A helical minibinder against mitochondrial oligoribonuclease

The starting design was a 91-residue minibinder that laid its first two helices across a mostly helical patch of mitochondrial oligoribonuclease. All structures and outcomes here were computed rather than measured, so they are plausible but untested.

Target sequence: MAKDMGQRMVWVDLEMTGLDIEKDEIIEMACLITDSNLDILAEGPNLIIKQPDELLDGMSDWCKEHHGKSGLTQAVRESRITLQQAEYEFLSFIRQHTPPGVCPLAGNSVHADKKFLDKYMPRFMRHLHYRIIDVSTVKELCRRWHPVEYRLAPKKAASHRALDDIRESIKELQFYRESIFKTKTD

Starting design: NKEADKLLKKMIDFGRNYAKFLKKDLKEDPEKALKALKDDYEDFREFFEGVKKRNPSKESIRKAEKFLREQEKLIREFEREVRRWRRRRGR

Computed backbone of the complex, before any changes:
């Protein structure tokens, strides 16, 4: 694997039936690859993962409303994609673009996504480095140290596609890089 | 099942491309390349058992079985390269 490939970032966005790692499940996942400059190198799958109707029916009222309005709940009921199939498709994708064990998982509040991926997609996670790039960490530092810039950060569009949500997270991180990180000179 | 057939073809193509990628890097880090190839092989085997339940065509099944045999052969090739690499370091 080329040395510069180890600087790539594996961006994910997940939707779940809820946030309880003991009972909740992944229902949607999207993935894409950027280089270290945050340029998108490859767009990966966006998969809706089949789950039992009983699990979907038992979601909180907020989740039922949120996923109902987006159409995600019905798409999950109709999906033929198992968790096992989804994991292999995502794993095969990141294997095409990253060397094993060196590239971090990236996203917005991605520590939550990582918890679910560690449980449900351990083979996918074994391909990645243990560190993460979490846009929400940079956001929280910006809120504390650069409140003017924090208020100017791009607002999330009303997007319902997981790949578009990833693109918005990338734009947010680009904003922080340009606004509160020291620029290279010379 | 056409969906299962298309999925098998896609994943076989991915597996072949990945193997070519690993072959290029074999000289630089042969132990890592071997582990990666073995991991992909085992992951494909498990995936294939799952997809068989969706009744792919007999042709698709035969193609997947051929791919597995190709990967087994390639794993043995990588194992030989790792042993050669280890001997060079031990001298």
């Amino acid at each position: 694997m080329a040395k510069d490939m180890g600087q790539r970032m594996v961006w994910v966005d997940l939707e779940m039936t809820g946030l309880d790692i003991e009972k909740d499940e992944i229902i949607e996942m999207a993935c894409l690859i950027t280089d270290s400059n945050l340029d998108i190198l490859a767009e990966g799958p966006n998969l809706i993962i089949k789950q039992p109707d009983e699990l979907l029916d038992g979601m909180s009222d907020w989740c039922k409303e949120h996923h109902g309005k987006s159409g995600l709940t019905q798409a999950v009921r109709e999906s033929r994609i198992t968790l096992q199939q989804a994991e292999y498709e995502f794993l095969s994708f990141i294997r095409q673009h990253t060397p094993p064990g060196v590239c971090p998982l990236a996203g917005n509040s991605v520590h939550a996504d990582k918890k679910f991926l560690d449980k449900y997609m351990p083979r996918f996670m074994r391909h990645l480095h243990y560190r993460i790039i979490d846009v929400s960490t940079v956001k929280e530092l910006c809120r504390r140290w650069h409140p003017v810039e924090y208020r100017l950060a791009p607002k999330k569009a009303a997007s319902h596609r997981a790949l578009d949500d990833i693109r918005e997270s990338i734009k947010e991180l680009q904003f922080y890089r340009e606004s509160i990180f020291k620029t290279k000179t010379d | 099942n056409k969906e299962a057939d298309k999925l098998l073809k896609k994943m076989i193509d991915f597996g072949r491309n990945y193997a070519k990628f690993l072959k290029k890097d074999l000289k630089e880090d042969p132990e890592k390349a071997l582990k990666a190839l073995k991991d992909d092989y085992e992951d494909f085997r498990e995936f294939f058992e799952g997809v068989k339940k969706r009744n792919p065509s007999k042709e698709s099944i035969r193609k997947a079985e051929k791919f597995l045999r190709e990967q087994e052969k390639l794993i043995r090739e990588f194992e030989r390269e790792v042993r050669r690499w280890r001997r060079r370091r031990g001298r």

Along the binder's first helix, Leu7, Met11 and Phe14 covered the target from Gln85 to Gln96, while Tyr18 rested on target Arg95 and Phe21 on target Met5. On the second helix, Asp40, Asp43, Phe44 and Phe47 surrounded target Tyr88, and Asp40, Asp43 and Glu46 supplied salt bridges to target Arg95 and Arg123. Binder Lys32 met target Pro100 at one end of the interface.

Round 1 combined N1W, D39W and R54Y, and the change was predicted to hurt binding. Binder Asn1 and Asp39 had only grazed target Arg80 and Arg95, while Arg54 had hydrogen-bonded to target Gln85. With aromatic rings at all three polar positions, the binder could not be placed reliably, and no single replacement could be blamed.

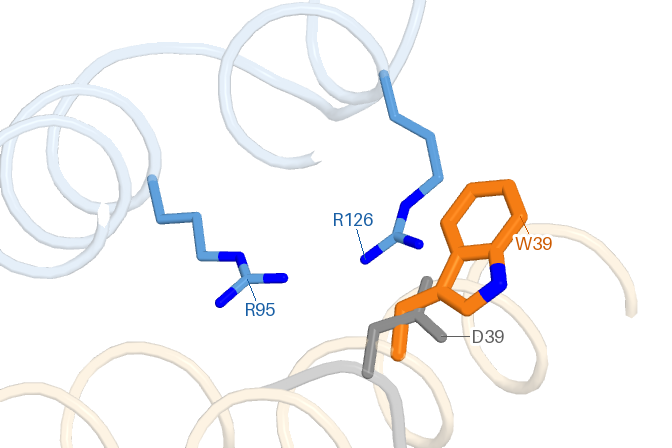
D39W is shown near target Arg95 and Arg126, with the old side chain gray, the new one orange and target residues blue. The close-ups each come from a single predicted structure, whose polar contacts are dashed; a bond that most other predictions lack is treated as absent in the text.

Round 2 tried M11L, R16K and F44V. With these in place, modelled binding was about the same as for the parent, the best design so far. Binder Met11 had lain against target Tyr88 and Glu89, whereas Leu11 only brushed Tyr88. Val44 still met that ring, and position 16 had no lasting contact either way. New packing by binder Phe14 and Phe47 may have offset the losses. The starting design remained the parent.

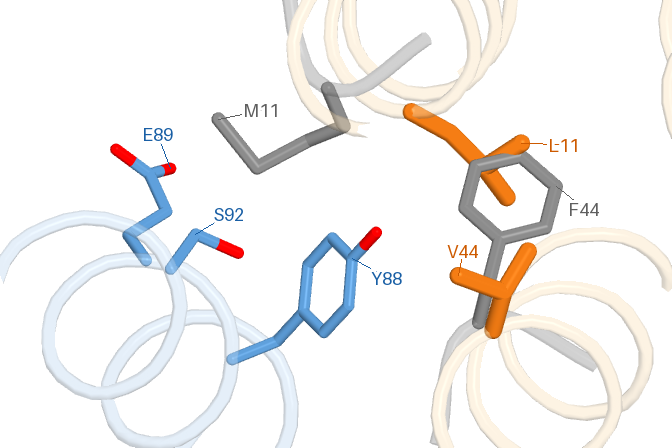
M11L and F44V are shown with target Tyr88, Glu89 and Ser92.

Round 3 modified the binder through F21D, and its predicted affinity fell sharply. Binder Phe21 had rested on target Met5, and the variant had no dependable binding pose. A short, charged side chain was probably a poor partner for nonpolar methionine.

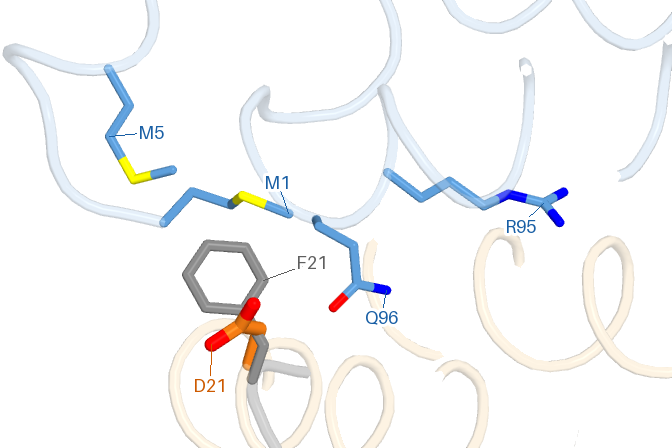
F21D is overlaid on the parent's pose beside target Met1, Met5, Arg95 and Gln96.

Introduced in round 4, G50M was an improvement for predicted binding. Gly50, on the binder's second helix, had made no steady contact, but methionine reached target Gln84 and Gln85. The added packing apparently outweighed the loss of binder Asp40's hydrogen bond to target Tyr88 and binder Phe47's contact with target Gln85. Methionine also suits a helix better than glycine does. This variant became the parent.

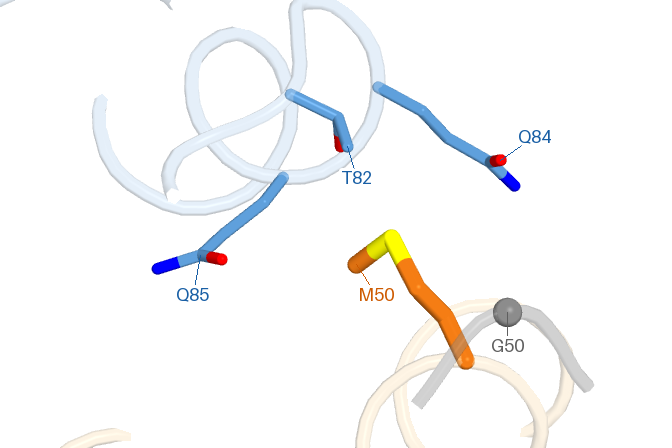
G50M is shown with target Thr82, Gln84 and Gln85.

Relative to the parent, D43Y in round 5 seemed to strongly disfavor complex formation in the model. Binder Asp43 had touched target Tyr88 and paired with both Arg95 and Arg123. Tyrosine lay against target Pro100 and Arg126 instead, in a shifted pose that cost the first helix contacts with target Glu89 and Met5. The negative charge had probably helped hold the binder in register.

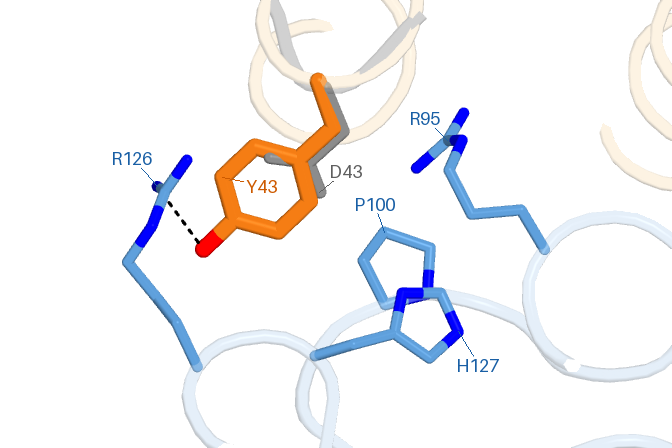
D43Y is shown with target Arg95, Pro100, Arg126 and His127, with the parent overlaid on the new pose.

In round 6, the K32Y change was predicted to hurt binding badly. Binder Lys32 had leaned on target Pro100, and with tyrosine no reliable placement emerged. A rigid ring may fit beside this loop less easily than a slender, flexible chain.

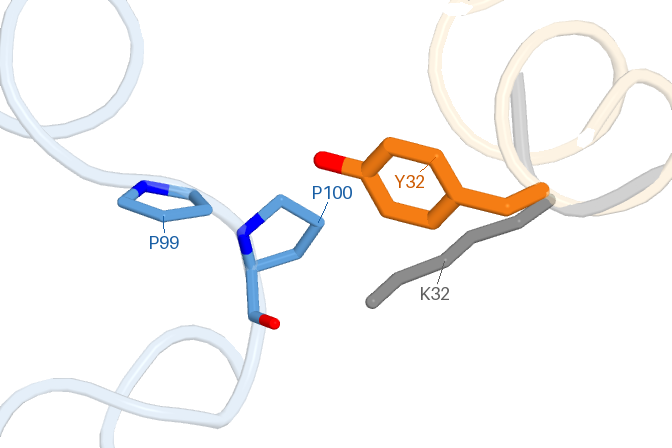
K32Y is overlaid on the parent's pose near target Pro99 and Pro100.

With N17H in place in round 7, computed binding was stronger than for the parent. Both asparagine and histidine hydrogen-bonded to target Gln96 from the binder's first helix, so the contacts did not explain the gain. The replacement was carried forward.

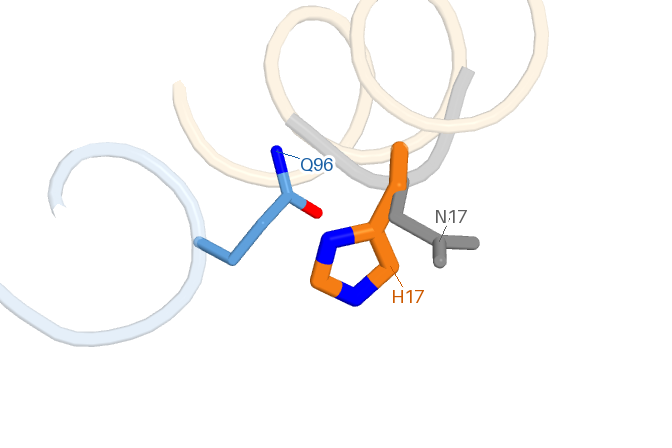
N17H is shown with target Gln96.

Round 8 altered the binder through F21I, and its expected affinity dropped steeply. Phenylalanine had reached target Met5, whereas the shorter, branched isoleucine settled against target Gln96. Losing Met5 was a likely cause, suggesting that nonpolar character alone was not enough.

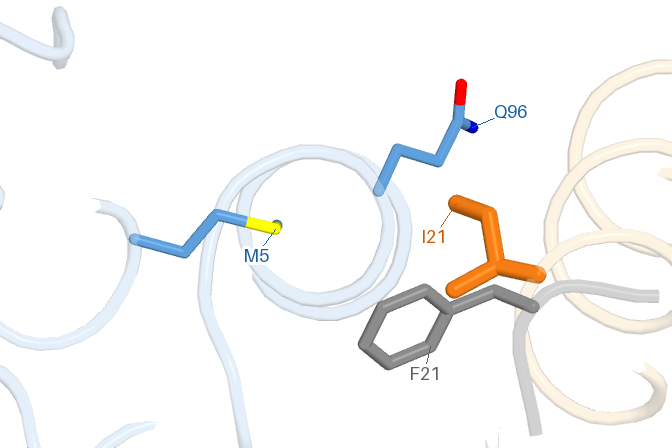
F21I is shown with target Met5 and Gln96.

Introduced together in round 9, F14A, F21I and D25L improved predicted binding. Binder Ala14 still touched target Gln96, but lacked the phenylalanine residue's backbone hydrogen bond to it and its contact with target Ser92. Ile21 this time reached both target Met5 and Gln96. Binder Asp25 had lacked a steady partner, while Leu25 met the nonpolar ring of target Pro100.

Elsewhere, binder Leu22 also gained Pro100, Tyr18 gained target His127, and Met11 traded target Glu89 for Ser92. The first helix may have settled differently, allowing an isoleucine that had fared poorly alone, though the individual contributions could not be separated. All three replacements entered the parent.

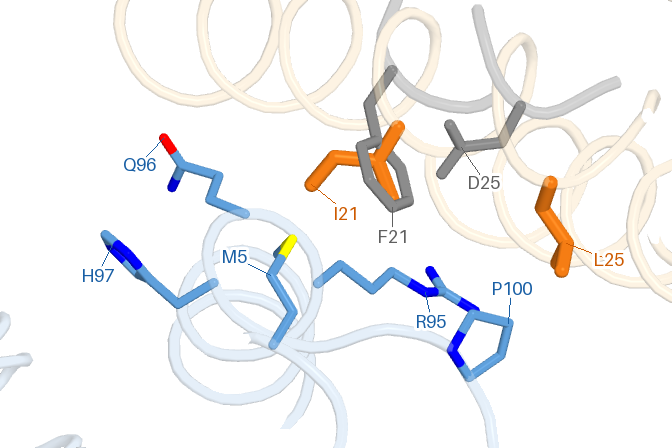
F21I and D25L are shown with target Met5, Arg95, Gln96, His97 and Pro100.

Relative to that parent, K10E, D40L and E46K in round 10 seemed to leave modelled complex formation unaffected. Binder position 10 lost a marginal contact with target Glu89. Leu40 kept the packing on target Arg95 without the salt bridge, and Lys46 put a positive charge beside target Arg123, where glutamate had formed an ion pair. New salt bridges from binder Asp39 and Asp43 to target Arg126 may have compensated. The set was not kept.

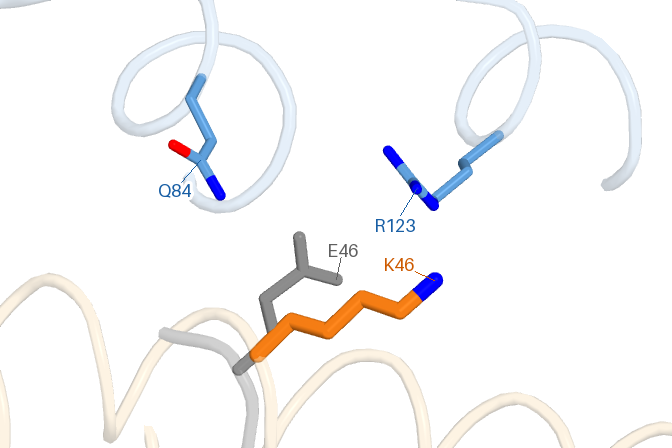
E46K is shown with target Gln84 and Arg123.

The A36F change in round 11 hurt computed binding. Both side chains touched target Pro100 from the binder's second helix, but with phenylalanine there, binder Leu25 and Lys32 lost their hold on that proline. The larger ring probably crowded out its neighbors.

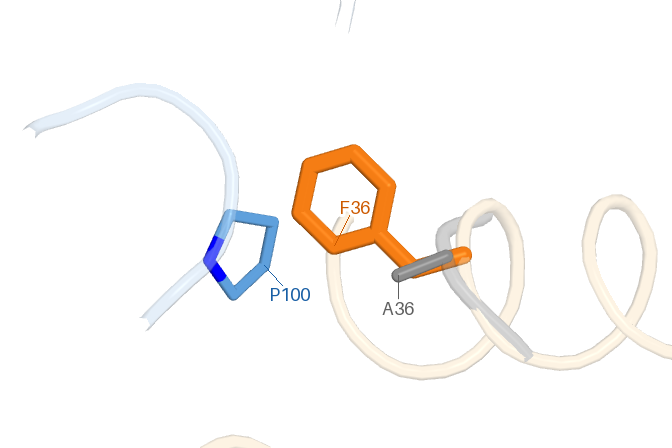
A36F is shown with target Pro100.

With F44A in place in round 12, predicted binding was stronger than for the parent. Binder Phe44 had pressed against target Tyr88, which alanine scarcely reached. Binder Phe47 regained target Gln85, while Leu7 and Met11 lost target Glu89 and Ser92, respectively. Less bulk may have eased the fit, although the contacts gave no clear explanation and valine here had accompanied a neutral result in round 2. Ala44 was retained.

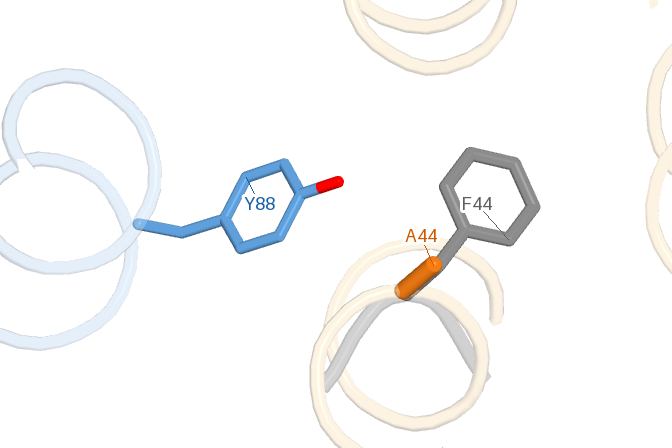
F44A is shown with target Tyr88.

Round 13 modified the binder through K32R, and its modelled affinity held steady. Arginine kept the lysine's hydrogen bond to the backbone of target Pro100 but not its packing, suggesting that a long, flexible donor was sufficient. The parent kept lysine.

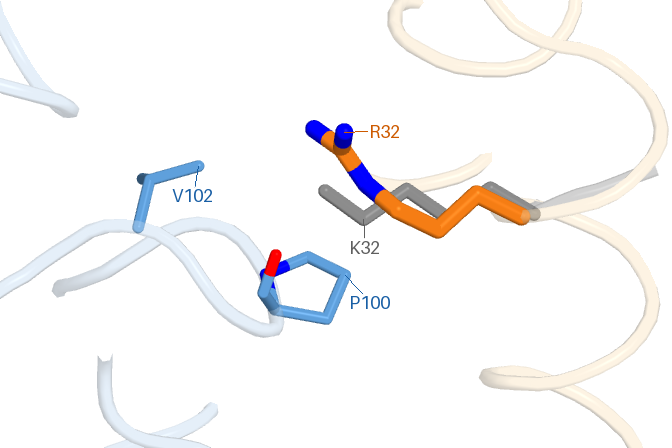
K32R is shown with target Pro100 and Val102.

Introduced in round 14, E3Y was neutral for predicted binding. Glu3, near the binder's amino terminus, had no stable contact in the parent, and tyrosine added a hydrogen bond to target Gln85. Such a bond at the rim may gain little over bonding to water. It was not carried forward.

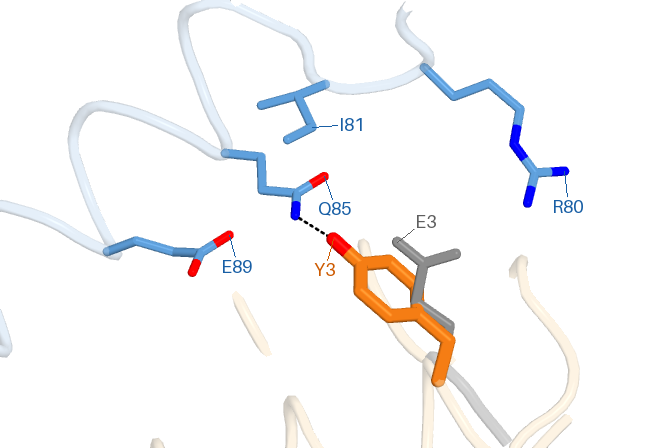
E3Y is shown with target Arg80, Ile81, Gln85 and Glu89.

Relative to the parent, L22Y in round 15 was predicted to strongly disfavor complex formation. Binder Leu22 had sat against target Pro100, while tyrosine only skimmed target Arg95. Binder Tyr18 exchanged target His127 for Gln96, and a new salt bridge from binder Asp39 to target Arg126 did not make up the difference. The larger, more polar ring probably could not occupy the leucine's place.

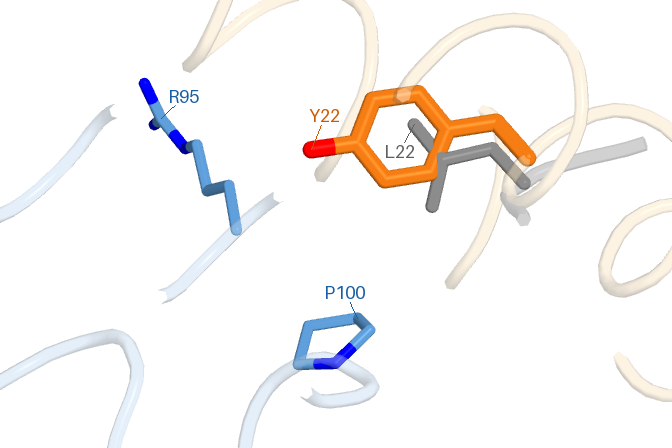
L22Y is shown with target Arg95 and Pro100.

The best design overall came from round 12 and carried F14A, N17H, F21I, D25L, F44A and G50M. It ranked far above the start, with a confidently predicted interface.

Final design: NKEADKLLKKMIDAGRHYAKILKKLLKEDPEKALKALKDDYEDAREFFEMVKKRNPSKESIRKAEKFLREQEKLIREFEREVRRWRRRRGR

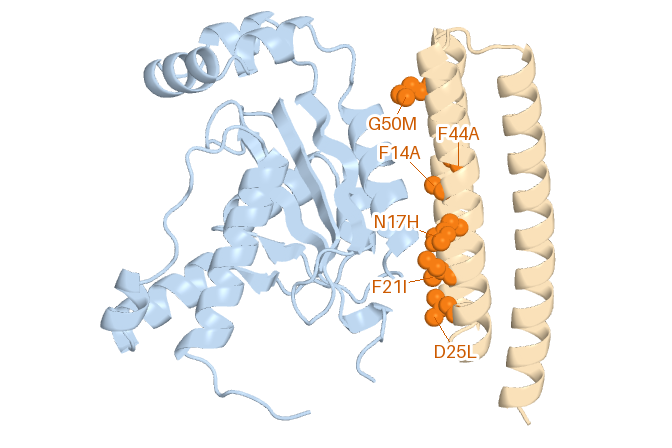
The whole final complex is shown with the target pale blue, the binder pale orange and side chains that differ from the start as orange spheres.

Against this target, the predictions favored aliphatic side chains around target Pro100: leucines at binder positions 22 and 25 and a small alanine at 36, joined by lysine or arginine at 32 to bond to the loop's backbone. They favored a nonpolar residue at binder position 21 that reached target Met5, histidine at 17 beside target Gln96, and methionine at 50 over target Gln84 and Gln85. In the center, the preferred design kept binder Asp43 paired with target Arg95 and Arg123, and covered target Tyr88 with binder Met11 and Phe47 while leaving position 44 small.

The predictions argued against the aromatic rings tried at binder positions 22, 32, 36 and 43, against aspartate at 21, and against isoleucine there without the accompanying replacements at 14 and 25.